Recognizing the strand edges of a YceI family protein

An exposed β-strand offers backbone hydrogen bonds to almost any strand that lies beside it. The chemical problem is to make that pairing specific, with side chains that suit the neighboring surface. Here the target is a YceI family protein from Terriglobia, possibly a single domain of it, and the site combines strands, helices and loops. The partner is a 64-residue minibinder.

Target sequence: MQRFLMAFLCLSAPVPAVDLRIQFGALERMLTEQVFTQEGRRYVGKRNTKCNFAYLEKPRVEGYAGRLVIHTRFSGRSAANLLGQCVGLGDAFDLTITATPQYHDDGNIGLKDVVVASDGKTGFYIRQVCAVMKTNLGRDLRLSIKPAARKLLEDPGGPNAYQRELRNFNVTEIRVTGDALVLVLDFELTVR

Starting binder: MSKMRRYYEVDRDDVERDGDSLVARVEIEIEFDGITLYAHTRVRFEPDAHDALMAEFNGEVEDA

Folding the sequences together gives this model.
């Protein structure tokens, strides 16, 4: 009798498929570990002084209309130090980032078609922050997926487990659902 | 840390030889900490690995 046949015949797709489904809670943890790495913050720009700083914190993720929606808190100041006082612009407010995830050949997921809006606030500083964030997030935000997939697939599982090597890893499609980021993968495993 | 769960199934008709290696089409399900991987993919077993695996599974075939 055939080994291992019985459990999945009714669940097998006729077209080979590999789906990596990341619930938004797990995606938030990945963002925290890889992007918000400075005590829960992502600093923007090269200055981090009393009078000049900018950062995002407290990411929360949802999906809407096939797009990622990232809620985060911005804090920043762009001011001169005048006799120990900061004189200039600064604010703290919530941002809503809407974007389409995009896979890059380096094994990372980035964002495209980025829209950044403040929650109910307006003004010159806020508009400049939103414009800078749109550019910064689209250019620089990256989330590494290949190492996470490698860890899941190559983890030995115990002292007697065989070595597995992940080869030819690729992401062929990304979808955003109401509760998860779904990646359609293509890869090969070699067991030695 | 969340407990990783792994589930593998192999159809004997989906196993082929490729030189000294075996290639199997495998359904894999891994669930770990809010991440689920479901795969119907190819797994290559190099000679040392499949000889050891076959020795481990011979009793299961006889018991089935």
């Amino acid at each position: 009798m055939q080994r291992f046949l019985m459990a999945f015949l009714c669940l097998s797709a006729p077209v080979p498929a590999v789906d990596l489904r990341i619930q938004f809670g797990a995606l938030e943890r990945m963002l925290t570990e890889q992007v918000f790495t400075q005590e829960g913050r992502r600093y923007v720009g090269k200055r981090n002084t009393k009078c000049n700083f900018a950062y995002l914190e407290k990411p929360r993720v949802e999906g809407y209309a096939g797009r990622l929606v990232i809620h985060t808190r911005f804090s920043g100041r762009s001011a001169a130090n005048l006799l120990g006082q900061c004189v200039g612009l600064g604010d703290a407010f919530d941002l809503t980032i809407t974007a389409t995830p995009q896979y890059h050949d380096d094994g990372n997921i980035g964002l495209k078609d980025v829209v950044v809006a403040s929650d109910g606030k307006t003004g010159f500083y806020i508009r400049q922050v939103c414009a800078v964030m749109k550019t910064n997030l689209g250019r620089d935000l990256r989330l590494s997926i290949k190492p996470a997939a490698r860890k899941l697939l190559e983890d030995p599982g115990g002292p007697n487990a065989y070595q597995r090597e992940l080869r030819n890893f690729n992401v062929t499609e990304i979808r955003v659902t109401g509760d998860a980021l779904v990646l359609v993968l293509d890869f090969e495993l070699t067991v030695r | 840390m969340s407990k990783m769960r792994r589930y593998y199934e192999v159809d004997r008709d989906d196993v082929e030889r490729d030189g000294d290696s075996l290639v199997a089409r495998v359904e894999i399900e891994i669930e770990f900490d809010g991440i689920t991987l479901y795969a119907h993919t190819r797994v290559r077993f190099e000679p040392d690995a499949h000889d050891a695996l076959m020795a481990e599974f011979n009793g299961e075939v006889e018991d089935a």

All structures and changes in binding described here come from prediction, and none from experiment.

In the starting model, the binder's fourth strand pairs with target residues A17 to Q23, then with L189 and V191. Each mutant is compared with the parent, the best design up to that point. Edits always refer to the binder.

F32I leaves predicted binding essentially unchanged. In the third strand, isoleucine rests against target L152 as phenylalanine does, suggesting that this contact needs no aromatic ring. The binder settles differently, losing its salt bridges from D33 to target R29 and from R44 to target E188, with no net effect. The parent stays.

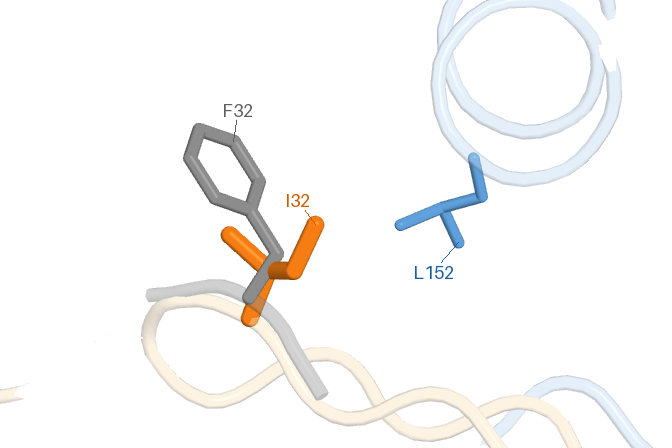
F32I beside target L152, with the old side chain gray, the new one orange and target residues blue. Only one of the repeated predictions is pictured each time, with dashes for its possible hydrogen bonds; some don't hold up in repeat predictions, and the text doesn't count them.

The combination of I30T, Y38I and R44A scores below the parent. Originally, binder I30 touches target L152, Y38 pairs through its backbone with target D19, and R44 forms the bridge to E188 while lying along target T190. The mutant cannot be placed reliably. Lost nonpolar surface and lost charge are both plausible causes, but these edits cannot be separated.

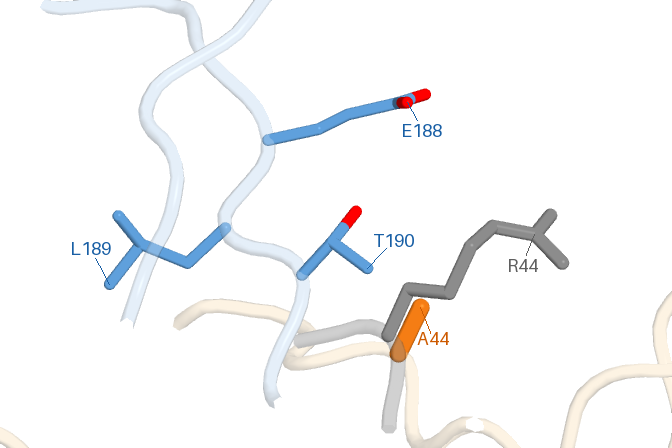
R44A with target E188, L189 and T190.

L37K brings a large predicted loss. The parent's leucine projects from the pairing strand onto target L20 and L153. No dependable arrangement emerges for the mutant, probably because burying an ammonium group among leucines costs hydration and offers little in return.

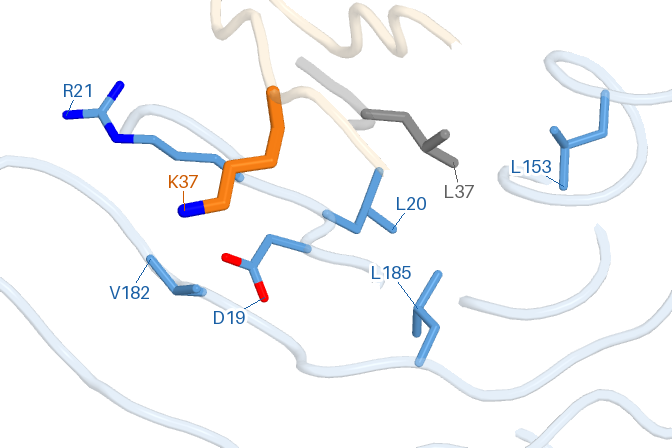
L37K, overlaid on the parent's pose, near target L20, L153 and L185.

Together, I35L, A39I and V43H are computed to be unfavorable. All three positions lie on the fourth strand, where the original side chains meet target L20 and I22, V18, and L189, respectively. The mutant's placement is uncertain. Altered branching, added bulk or a polar ring could each disturb this nonpolar face.

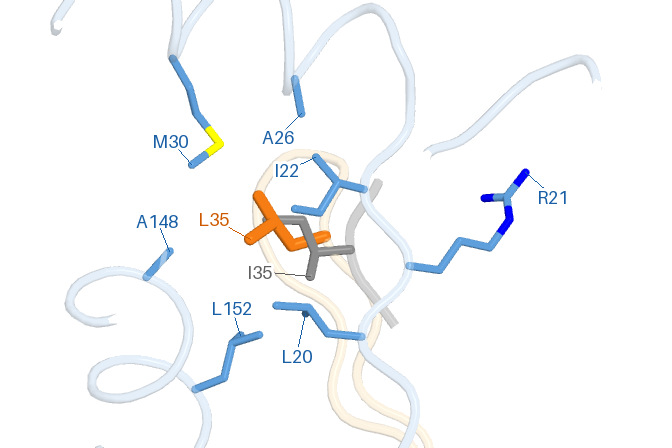
I35L among target L20, I22, A26 and M30.

A mutant carrying R6Y, Y7L and A49E is disfavored by the calculation. In the parent, first-strand R6 forms a salt bridge with target D155, Y7 has no persistent contact, and loop residue A49 lies against target V191 and R192. The edits remove a charge partner and put a carboxylate near a valine, but without a trustworthy model of the complex neither explanation can be established.

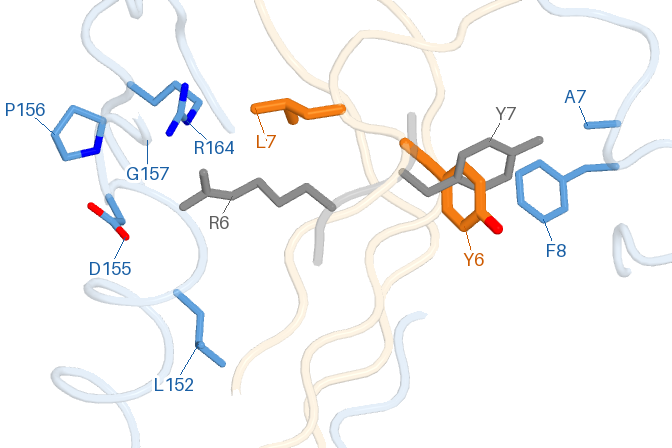
R6Y and Y7L, overlaid on the parent's pose, near target D155 and R164.

With L37E, predicted binding is much weaker. The leucine contact with target L20 and L153 again gives way to an unresolved arrangement. Since both signs of charge are heavily penalized, the likely difficulty is burying any charge here.

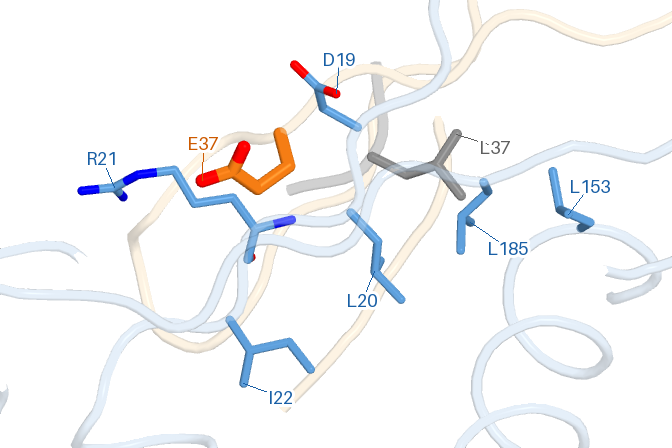
L37E, overlaid on the parent's pose, near target L20, I22 and L153.

A39L scores far below the parent. The alanine methyl group sits against target V18, and with leucine the binder finds no well-defined position. Both residues are nonpolar, so size is the probable cause: a larger group may hold the paired strands apart. The earlier loss with isoleucine here, among other edits, is consistent with this.

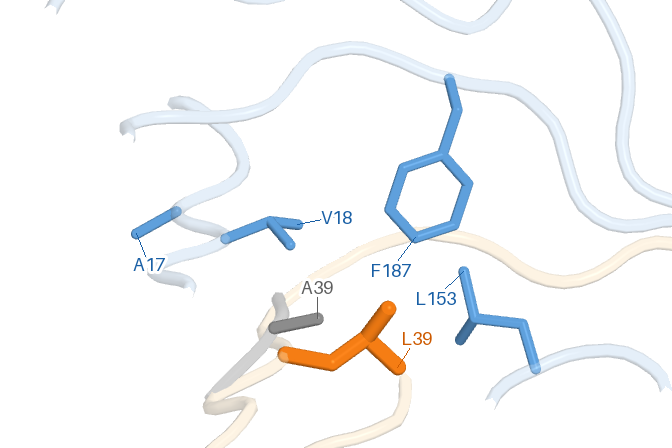
A39L with target V18, L153 and F187.

T36I yields a large predicted gain and becomes the parent. Threonine makes a backbone hydrogen bond with target R21; isoleucine keeps it and adds side-chain contact with that residue. It plausibly covers the arginine's methylene chain while retaining the β-branching that suits a strand. The binder also repositions, bringing A49 against target Y162 and F57 against target R164 and V191, so the benefit may be partly indirect. Binder R44 loses its bridge to E188, and T41 its hydrogen bond to target F187.

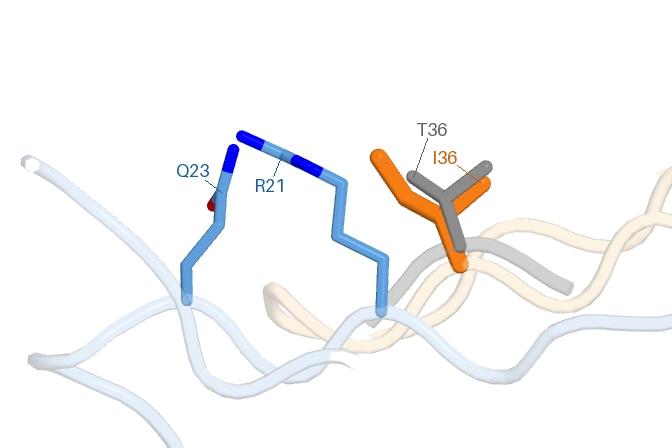
T36I beside target R21 and Q23.

Combining M4V, I30L and L37F is computed to be strongly unfavorable. Binder position 4 loses its marginal contact with target L152 and D155, while L30 reaches target L153 as well as L152. F37 leaves target L20 and spreads across V18, L152, L153, L185 and F187. Elsewhere, the bridge from binder R6 to D155 and the contact of F57 with R164 disappear. The ring may crowd the interface, although no edit is isolated. Broader contact does not ensure a better fit.

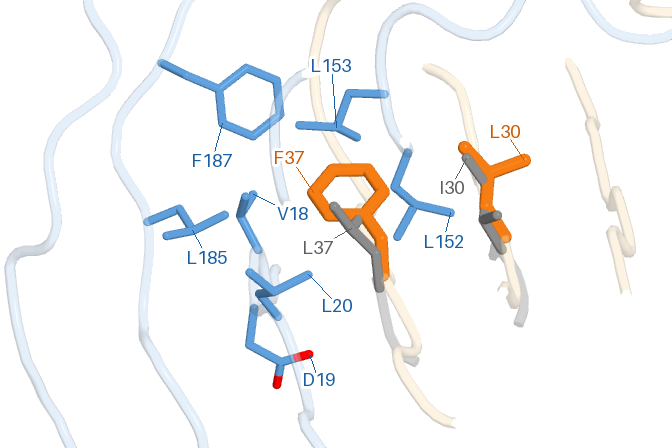
L37F and I30L among target V18, L20, L152, L153 and F187.

For F32P the result is a predicted loss. Proline still touches target L152, and binder I35 and L37 even gain contacts, so the contacts do not explain it. Proline lacks an amide hydrogen and may distort the third strand in a way that isoleucine does not.

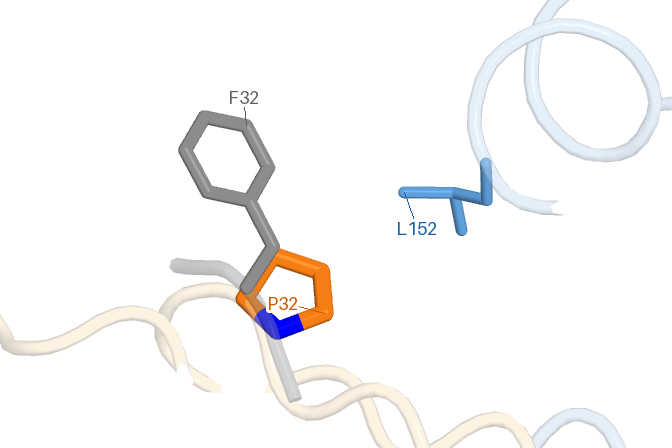
F32P beside target L152.

R6H, I36L and E46L together score far below the parent. Histidine gives up arginine's salt bridge and hydrogen bond to target D155. L36 retains backbone pairing with target R21 but loses the side-chain contact, while loop residue L46 preserves glutamate's contacts with target T190, V191 and R192. The first two edits are therefore the likelier causes, though neither is tested alone.

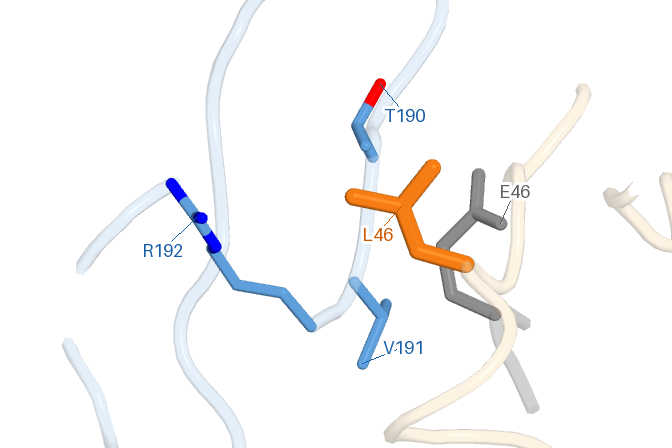
E46L with target T190, V191 and R192.

The set H40N, V61S and D63I is favored by the calculation and is carried forward as the parent. Histidine's backbone bond to target A17 dwindles to a glancing contact with asparagine. In the fifth strand, position 61 stays clear of the target, while I63 settles against target G157, which aspartate only grazes. A nonpolar group may suit that exposed glycine, but the credit belongs to the set. Binder M4 also engages target L152 and E56 meets target Y162, while R6 loses its bridge to D155.

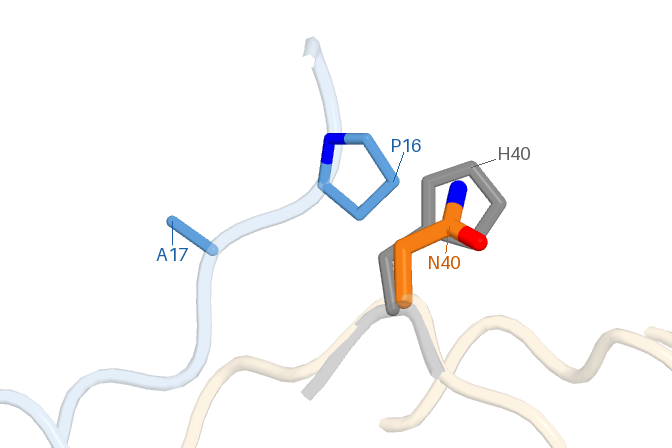
H40N near target P16 and A17.

F32H scores about level with the parent, which is retained. Phenylalanine now lies against target K151, and histidine does likewise. The bridge from binder D33 to R29 is lost without apparent cost, and position 32 seems to tolerate some polarity.

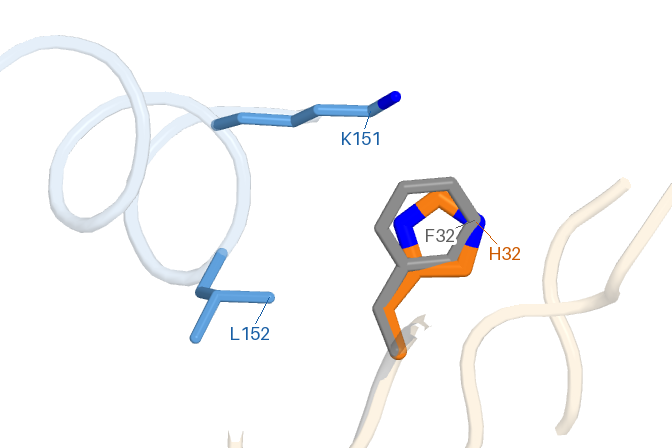
F32H beside target K151 and L152.

M54Y is strongly disfavored by the calculation. Neither side chain at this helix position contacts the target steadily, yet the binder moves. Its Y8 and D51 gain hydrogen bonds to target R164 and Y162, while M4, R6 and E56 lose contacts with target L152, D155 and Y162. The ring may alter the binder's internal packing and thereby its presentation to the target.

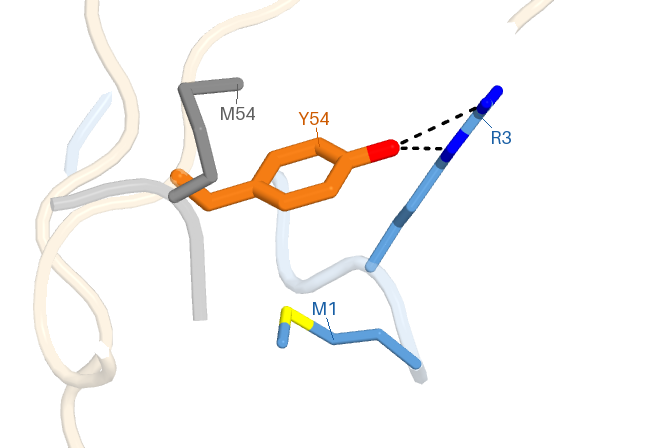
M54Y, with the old binder overlaid on the new pose, near target M1 and R3.

S21D makes no appreciable difference to predicted binding and is not kept. This third-strand position has no lasting target contact with either side chain, and a new hydrogen bond from binder Y8 to target R164 brings no evident benefit.

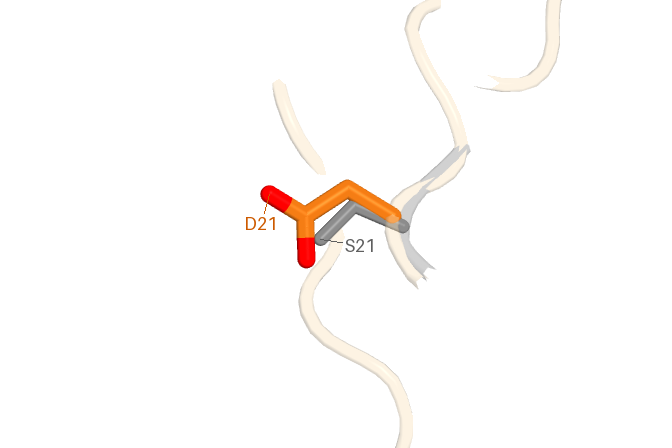
S21D, with no target residue close enough to be drawn.

The best design carries T36I, H40N, V61S and D63I. It scores far above the start, with a confidently predicted interface.

Final binder: MSKMRRYYEVDRDDVERDGDSLVARVEIEIEFDGIILYANTRVRFEPDAHDALMAEFNGESEIA

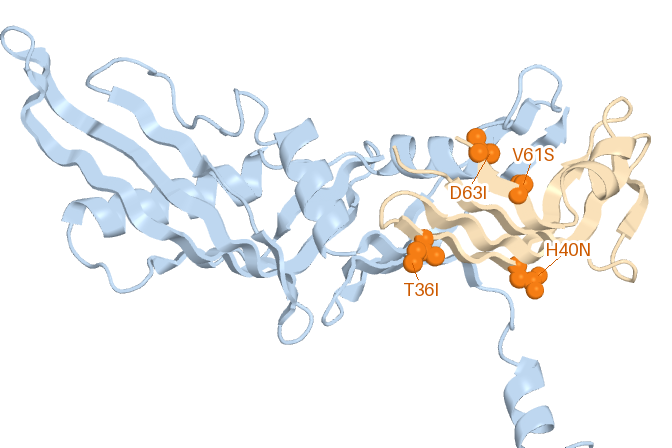
The final complex, with the target pale blue, the binder pale orange and side chains that differ from the start as orange spheres.

The predictions favor a binder that pairs its backbone with target D19, R21, Q23, L189 and V191 and lays closely fitted nonpolar groups alongside. Binder position 37 suits leucine against target L20 and L153, and position 39 suits a small alanine against V18. Isoleucine is preferred to threonine at 36, although the final model retains only its backbone bond to R21. Binder I30, I35 and V43 extend the nonpolar face, A49, E56 and F57 engage the region around target Y162, R164 and V191, and I63 covers G157. Individual peripheral salt bridges appear dispensable, and position 32 accepts varied side chains. The calculations argue against charge at 37, bulk at 39, proline at 32 and tyrosine at 54.